Q: The target is the antitoxin SocA-like Panacea domain-containing protein from Enterococcus.

Target sequence: MHKPKDVAKWFVANTDVASGSQITPLKIQKLLYYAQAWYLAIYNEPLMDTEFEAWAHGPVVPEVYHGLSDFKYNPVSISAEYFSDAEEVSCEQEVDLLQQIMDIYGIYDGKYLEKLTHQEDPWIQTRGDLPPEARCNEVISREVMKDFYRNMQGE

Starting minibinder: SIADEDADAFESYLVFLVQEGLFTLEELRGLAEMAEAPQGIARQQLEEIDERARRGEISRREHRRLRREVRRAFWKALDEIDEIVQAIIAAGQ

Predicted starting complex, target first:
């Protein structure tokens, strides 16, 4: 089980900036979320030792947000001090999943991914009756995440 | 357009500040509106540069250089709006 910064660093390192793709703080959050959610759905255990909160921007890991806040609206650099103590993700099963997440979701910008999470039960159920723009620190249930994406995958 | 992507990243940053309790939604809306004119200018300039490249009027190297210049100018406009953001945060302390 990894720290969220280990997986965040993996996504930054594997984003092809030469093609015009960029990875902002928002996009990192969405990729982390889908990585955790699908790992739960497929392998029945968490990839990361963290929780996601149902912020207005969709699911967010607060630690990663604060660690990368100096980037503001700019692309995140692989050389960020926040990543200096990150550990490598090298397990074949884990890397295979992260590559699939990048292939499926990495083609979209962070705003598109945010809108996608707003249409999915884990975020919606956690928000309850809150307005879309309202502040919210409620933790998204891992069980709700697992069940939703498992049902989406299969019949 | 890369100008629209940069504007979306800026707006997302502002919404994070609202989540932190540092801004109101009304302040966010006003600041986001300030980016609309620079965004429109950047989009128009990128469209003109891209059309010149399609017509063969500029080299591939020059095309990339001109696009970077437009993007940098737009980032500078966003940075100026962020100075207002930081001033508002400081005043609320």
């Amino acid at each position: 089980m990894h720290k969220p910064k280990d997986v965040a660093k993996w996504f930054v390192a594997n984003t092809d900036v030469a093609s015009g793709s960029q990875i902002t703080p928002l996009k990192i959050q969405k990729l982390l979320y889908y990585a955790q959610a699908w790992y739960l759905a497929i392998y029945n255990e968490p990839l990361m030792d963290t929780e996601f909160e149902a912020w207005a921007h969709g699911p967010v890991v607060p630690e990663v947000y604060h660690g990368l806040s100096d980037f503001k609206y700019n692309p995140v650099s692989i050389s960020a001090e926040y990543f200096s103590d990150a550990e490598e993700v090298s397990c074949e099963q884990e890397v295979d999943l992260l590559q699939q997440i990048m292939d499926i979701y990495g083609i979209y910008d962070g705003k598109y991914l945010e809108k996608l999470t707003h249409q999915e039960d884990p975020w919606i159920q956690t928000r309850g009756d809150l307005p879309p723009e309202a502040r919210c620190n409620e933790v998204i249930s891992r069980e709700v995440m697992k069940d939703f994406y498992r049902n989406m995958q299969g019949e | 357009s890369i100008a629209d992507e940069d504007a979306d990243a800026f707006e997302s940053y502002l919404v994070f500040l609202v989540q932190e309790g540092l801004f109101t939604l009304e302040e966010l809306r006003g600041l986001a509106e300030m980016a609309e004119a620079p965004q429109g200018i950047a989009r128009q300039q990128l469209e003109e540069i891209d059309e010149r490249a399609r017509r063969g009027e500029i080299s591939r190297r020059e095309h990339r250089r001109l696009r970077r210049e437009v993007r940098r100018a737009f980032w500078k406009a966003l940075d100026e709006i962020d100075e207002i953001v930081q001033a508002i945060i400081a005043a609320g302390q």

A: All structures and binding changes discussed here are computed predictions, not measurements.

Q: Is the minibinder a worse binder after L78E than the starting design, our first reference?

A: Yes, it is predicted to bind far worse. Leu78, in the binder's third helix, rests against target Tyr73, and the mutant cannot be placed reliably on the target. A charged carboxylate is probably a poor substitute for a hydrophobic side chain against that ring.

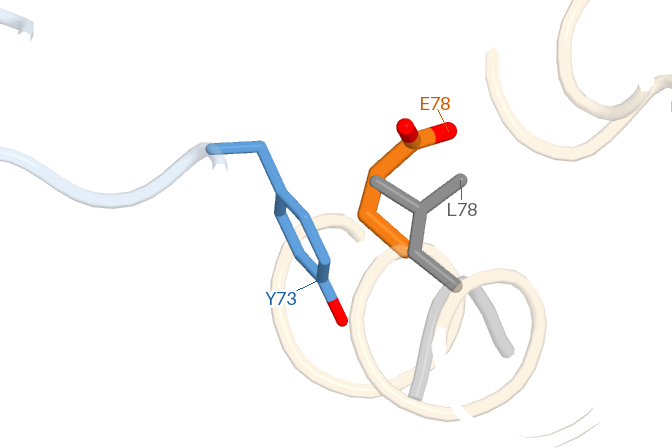
L78E is overlaid on the reference pose beside target Tyr73, with the old side chain gray, the new one orange and target residues blue. Here and below, any dashes link polar atoms that lie close in one sampled model; the text counts only contacts that most of the models share.

Q: True or false: D82Q strengthens binding to the target.

A: False; predicted binding gets far weaker. Binder Asp82, also in helix 3, touches target Tyr73 and forms a salt bridge with target Lys72. The mutant has no dependable bound arrangement, plausibly because neutral glutamine gives up that charge pairing.

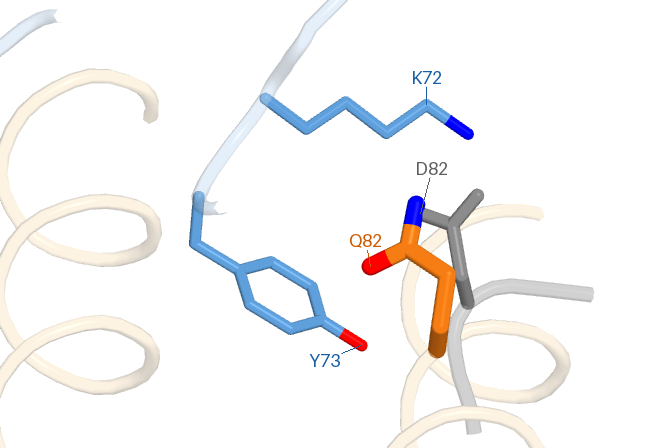
D82Q is shown with target Lys72 and Tyr73.

Q: Is binding diminished in the Q19I mutant?

A: Yes, greatly diminished in the prediction. Binder Gln19, in helix 1, lies against target Trp55 and Arg135 and hydrogen-bonds to the backbone of target Cys136. The mutant's placement is uncertain, but isoleucine's side chain cannot make that bond, which may contribute.

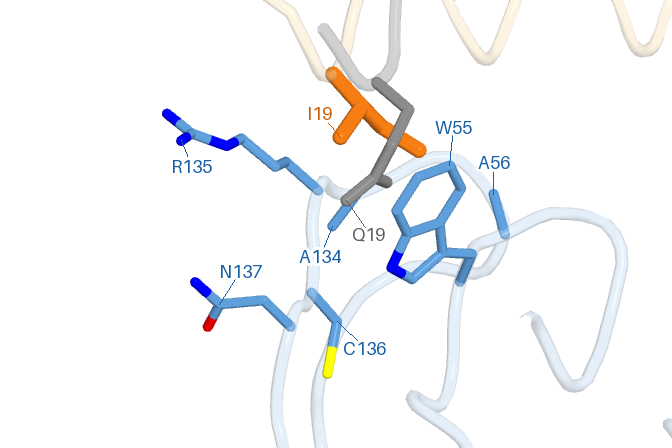
Q19I is shown with target residues including Trp55, Arg135 and Cys136.

Q: Would the F16Q mutant bind less well than the reference?

A: Yes, it is expected to bind far less well. Binder Phe16, in helix 1, nestles among target Leu26, Trp55, His57 and Tyr65. With glutamine, no convincing complex emerges, suggesting that this largely aromatic patch needs a broad nonpolar partner.

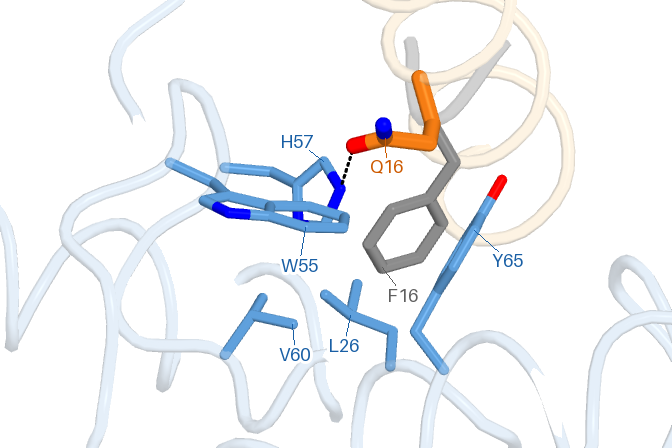
F16Q is shown among target Leu26, Trp55, His57, Val60 and Tyr65.

Q: Does the V18Y mutant lose or gain affinity?

A: It gains a great deal of predicted affinity and becomes the reference. Binder Val18, in helix 1, has no consistent target contact. Tyr18 hydrogen-bonds to the backbone of target Glu133, lies against target Arg135, and bonds to that arginine through its own backbone. Tyrosine's reach and hydroxyl probably let it engage a loop that valine misses.

Elsewhere, binder Glu11 gains a salt bridge with target Lys111, and binder Gln19 gains a hydrogen bond to the backbone of target Ala56. A backbone bond to target Arg135 passes from binder Gln19 to binder Phe23.

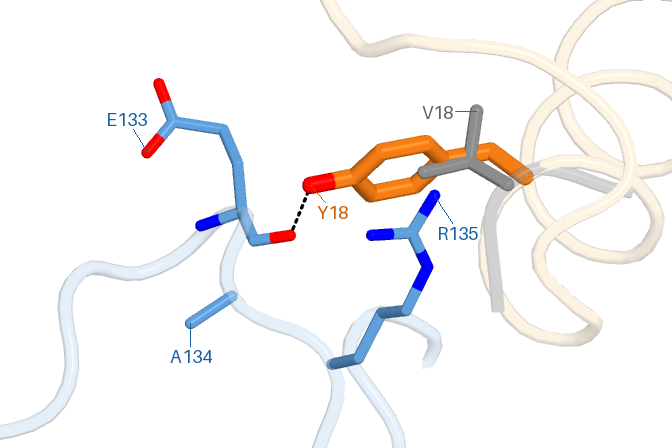
V18Y is shown with target Glu133, Ala134 and Arg135.

Q: Is this new reference a worse binder after S12L?

A: Yes, it is modelled to bind worse. Binder Ser12, in helix 1, touches target Leu26 and His57. Leucine keeps both and reaches target Gly110, but binder Ala9 loses contact with target Tyr73. The added bulk may shift how the helix sits.

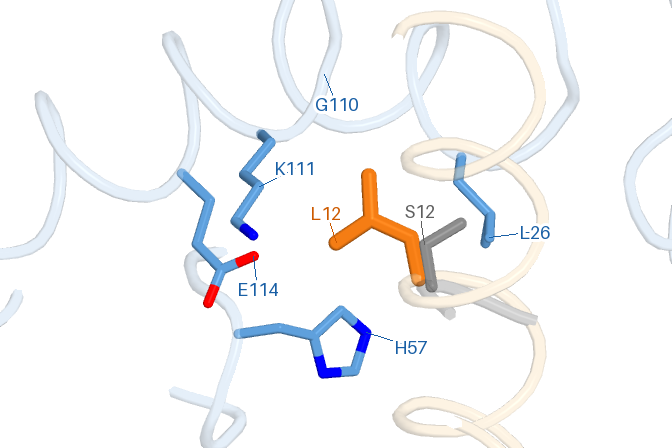
S12L is shown with target residues including Leu26, His57 and Gly110.

Q: True or false: S12Y strengthens binding.

A: False; computed binding gets weaker. Tyrosine still touches target Leu26 and His57, and binder Asp8 is no longer near the like charge of target Asp109. However, binder Phe16 parts from target Leu26, and binder Gln19 loses its bond to target Ala56. Both replacements suggest limited room at position 12.

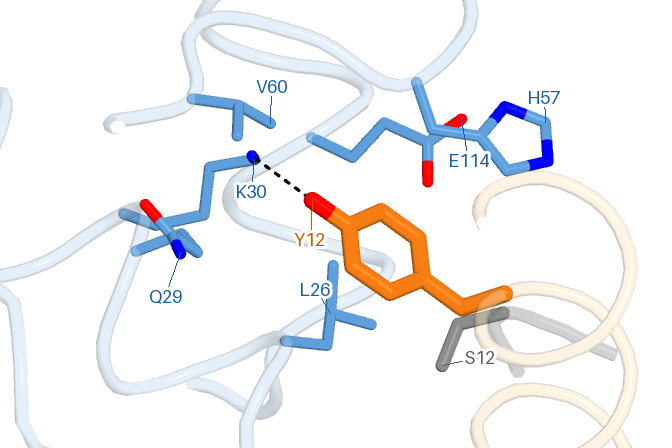
S12Y is shown with target residues including Leu26, Gln29 and His57.

Q: Is binding diminished in the F16D mutant?

A: Yes, predicted binding is diminished. Aspartate hydrogen-bonds to target His57 and still touches target Tyr65, but lacks phenylalanine's contacts with target Leu26 and Trp55. As with glutamine, a polar group apparently cannot replace the ring's surface.

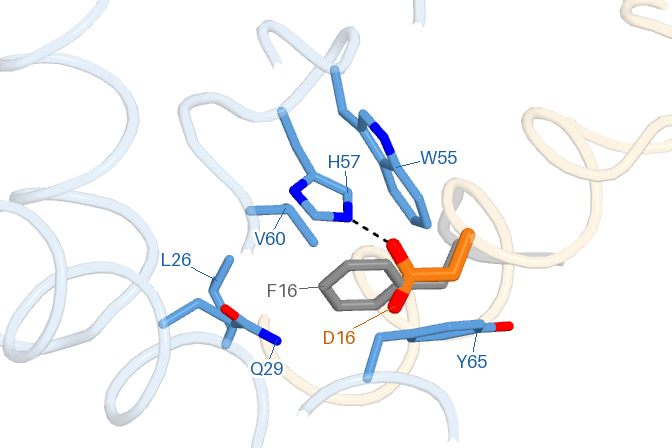
F16D is shown with target residues including Leu26, Trp55, His57 and Tyr65.

Q: Would the Q19H mutant bind less well than the reference?

A: Yes, less well, according to the prediction. Histidine preserves glutamine's contacts with target Trp55, Arg135 and Cys136, but not the bond to target Ala56. Taken with the isoleucine result, this suggests that a flexible amide fits best here.

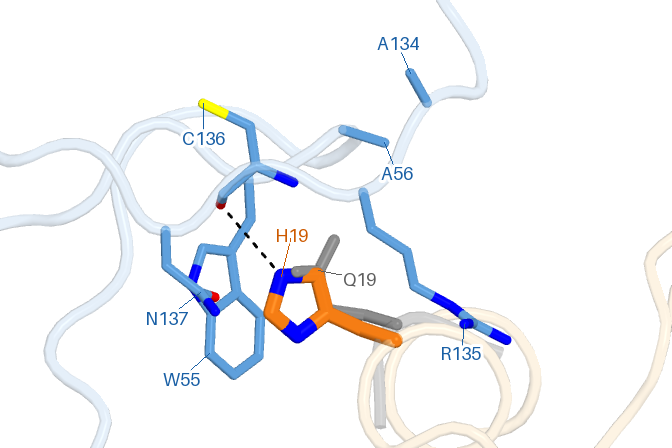
Q19H is shown with target residues including Trp55, Ala56, Arg135 and Cys136.

Q: Does the F23L mutant lose or gain affinity?

A: It gains predicted affinity, so Leu23 joins Tyr18 in the reference. At this binder loop position, both phenylalanine and leucine hydrogen-bond to target Arg135 through their backbone. The contacts do not explain the gain. Binder Gln19 even loses its bond to target Ala56, so that bond seems dispensable.

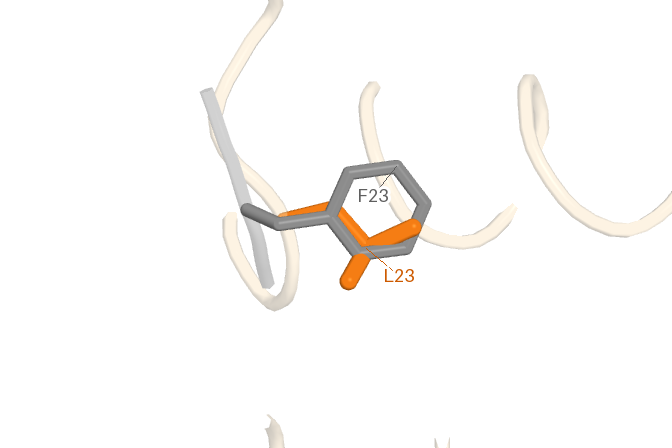
F23L is shown with no target residue close enough to draw.

Q: Is the binder worse after F10V than the reference is?

A: Yes, it is predicted to bind far worse. Binder Phe10, in helix 1, leans on target Tyr73, and the mutant finds no trustworthy position on the target. Valine is probably too short to stand in for the ring, and it also favors helices less.

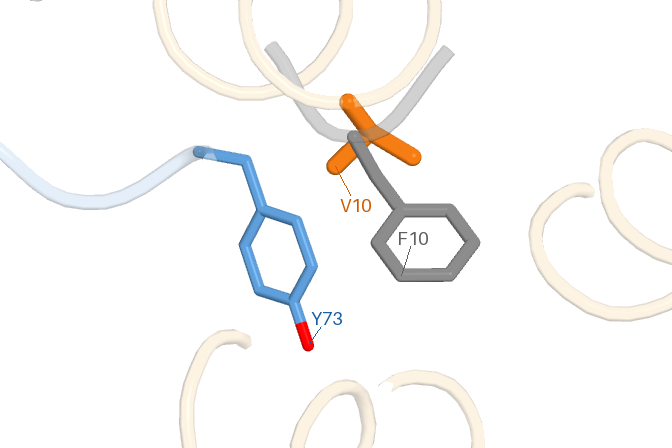
F10V is shown beside target Tyr73.

Q: True or false: E11I strengthens binding.

A: False; modelled binding gets weaker. Binder Glu11, in helix 1, forms a salt bridge with target Lys111, whereas isoleucine makes no lasting target contact. Losing the charge pair is the likely cost.

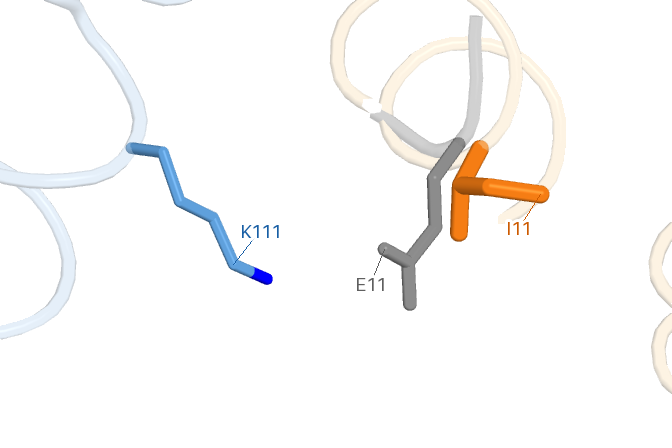
E11I is shown beside target Lys111.

Q: Is binding diminished in the E20K mutant?

A: Yes, computed binding is diminished. Binder Glu20, in helix 1, lies against target Tyr65 and His66. Lysine keeps both, hydrogen-bonds to that histidine and reaches target Trp55, so the contacts alone do not explain the decline. The site may prefer a negative charge.

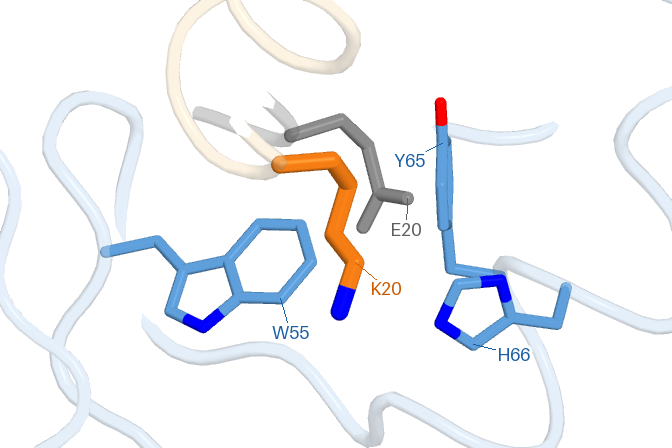
E20K is shown with target Trp55, Tyr65 and His66.

Q: Would the E20S mutant bind less well than the reference?

A: Yes, it is expected to bind less well. Serine loses target Tyr65 and only grazes target His66, while binder Phe16 loses target Leu26 and His57. New contacts from binder Glu5, Ala9 and Ser12 to target Asp109, Thr24 and Tyr65, respectively, apparently do not compensate. Glutamate's length and charge may both matter.

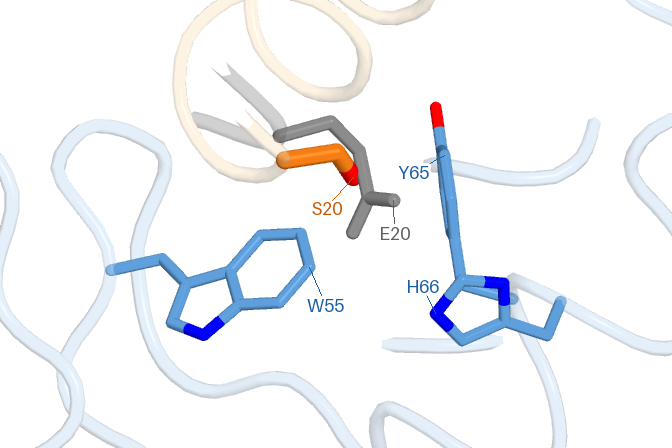
E20S is shown with target Trp55, Tyr65 and His66.

Q: Does the V15W mutant lose or gain affinity?

A: It gains predicted affinity and becomes the reference. Binder Val15, in helix 1, touches only target His57. Tryptophan also covers target Ala56 and Glu133, and binder Glu20 gains a hydrogen bond to target Tyr65. The broad indole ring probably fills space that valine leaves open between target loops.

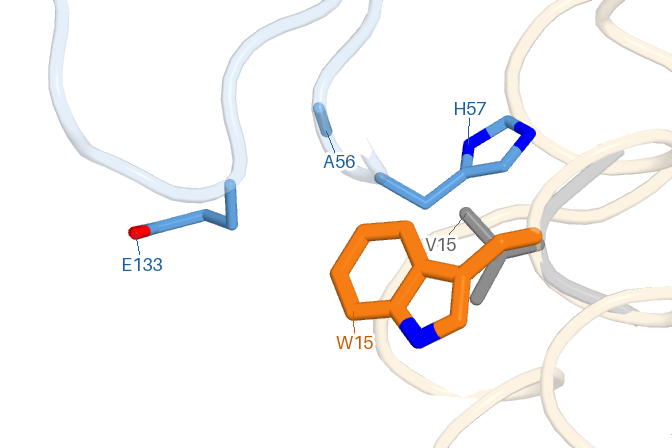
V15W is shown with target Ala56, His57 and Glu133.

Q: Is the binder worse after E5R than the reference is?

A: No, it is predicted to bind about the same, and the reference stays. Binder Glu5, in helix 1, sits near the like charge of target Asp109. Arginine instead touches target Gln22 and hydrogen-bonds to the backbone of target Gly20, while binder Glu20 loses its bond to target Tyr65. These effects may cancel out.

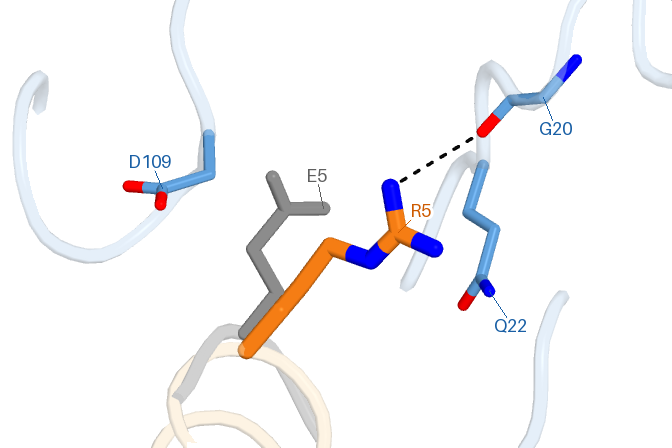
E5R is shown with target Gly20, Gln22 and Asp109.

Q: Which design is best overall?

A: The one carrying V18Y, F23L and V15W. It has a confidently modelled interface and is predicted to bind far better than the start.

Its sequence: SIADEDADAFESYLWFLYQEGLLTLEELRGLAEMAEAPQGIARQQLEEIDERARRGEISRREHRRLRREVRRAFWKALDEIDEIVQAIIAAGQ

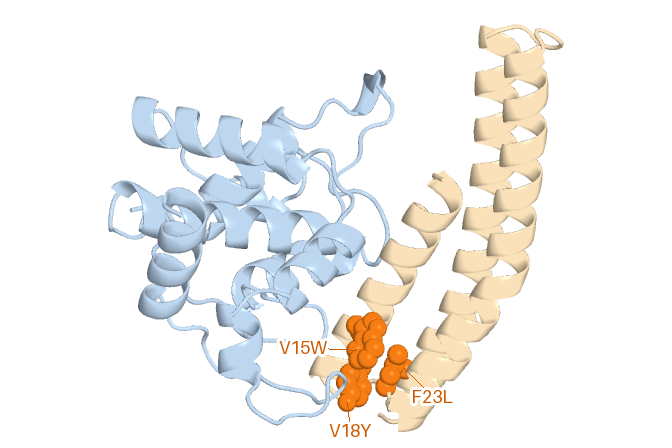
The whole final complex is shown with the target pale blue, the binder pale orange and side chains that differ from the start as orange spheres.

Q: What does this target want from a binder?

A: The predictions favor hydrophobic side chains against the target's aromatic residues: binder Phe10 and Leu78 on target Tyr73, and binder Phe16 among target Leu26, Trp55, His57 and Tyr65. They also favor large aromatics that reach the target's loop around Glu133 and Arg135, namely binder Trp15 and Tyr18. Leucine is preferred to phenylalanine at binder position 23, for unclear reasons.

Among polar residues, they favor binder Glu11 and Asp82 opposite target Lys111 and Lys72, binder Gln19 bonding to the backbone of target Cys136, and binder Glu20 beside target Tyr65.

On the binder, they argue against bulk at position 12, a small residue at 10, polar residues at 16 or 78, and giving up the amide at 19 or the acids at 11, 20 and 82. Extra contacts alone do not ensure better predicted binding, as Leu12 and Lys20 in the binder show.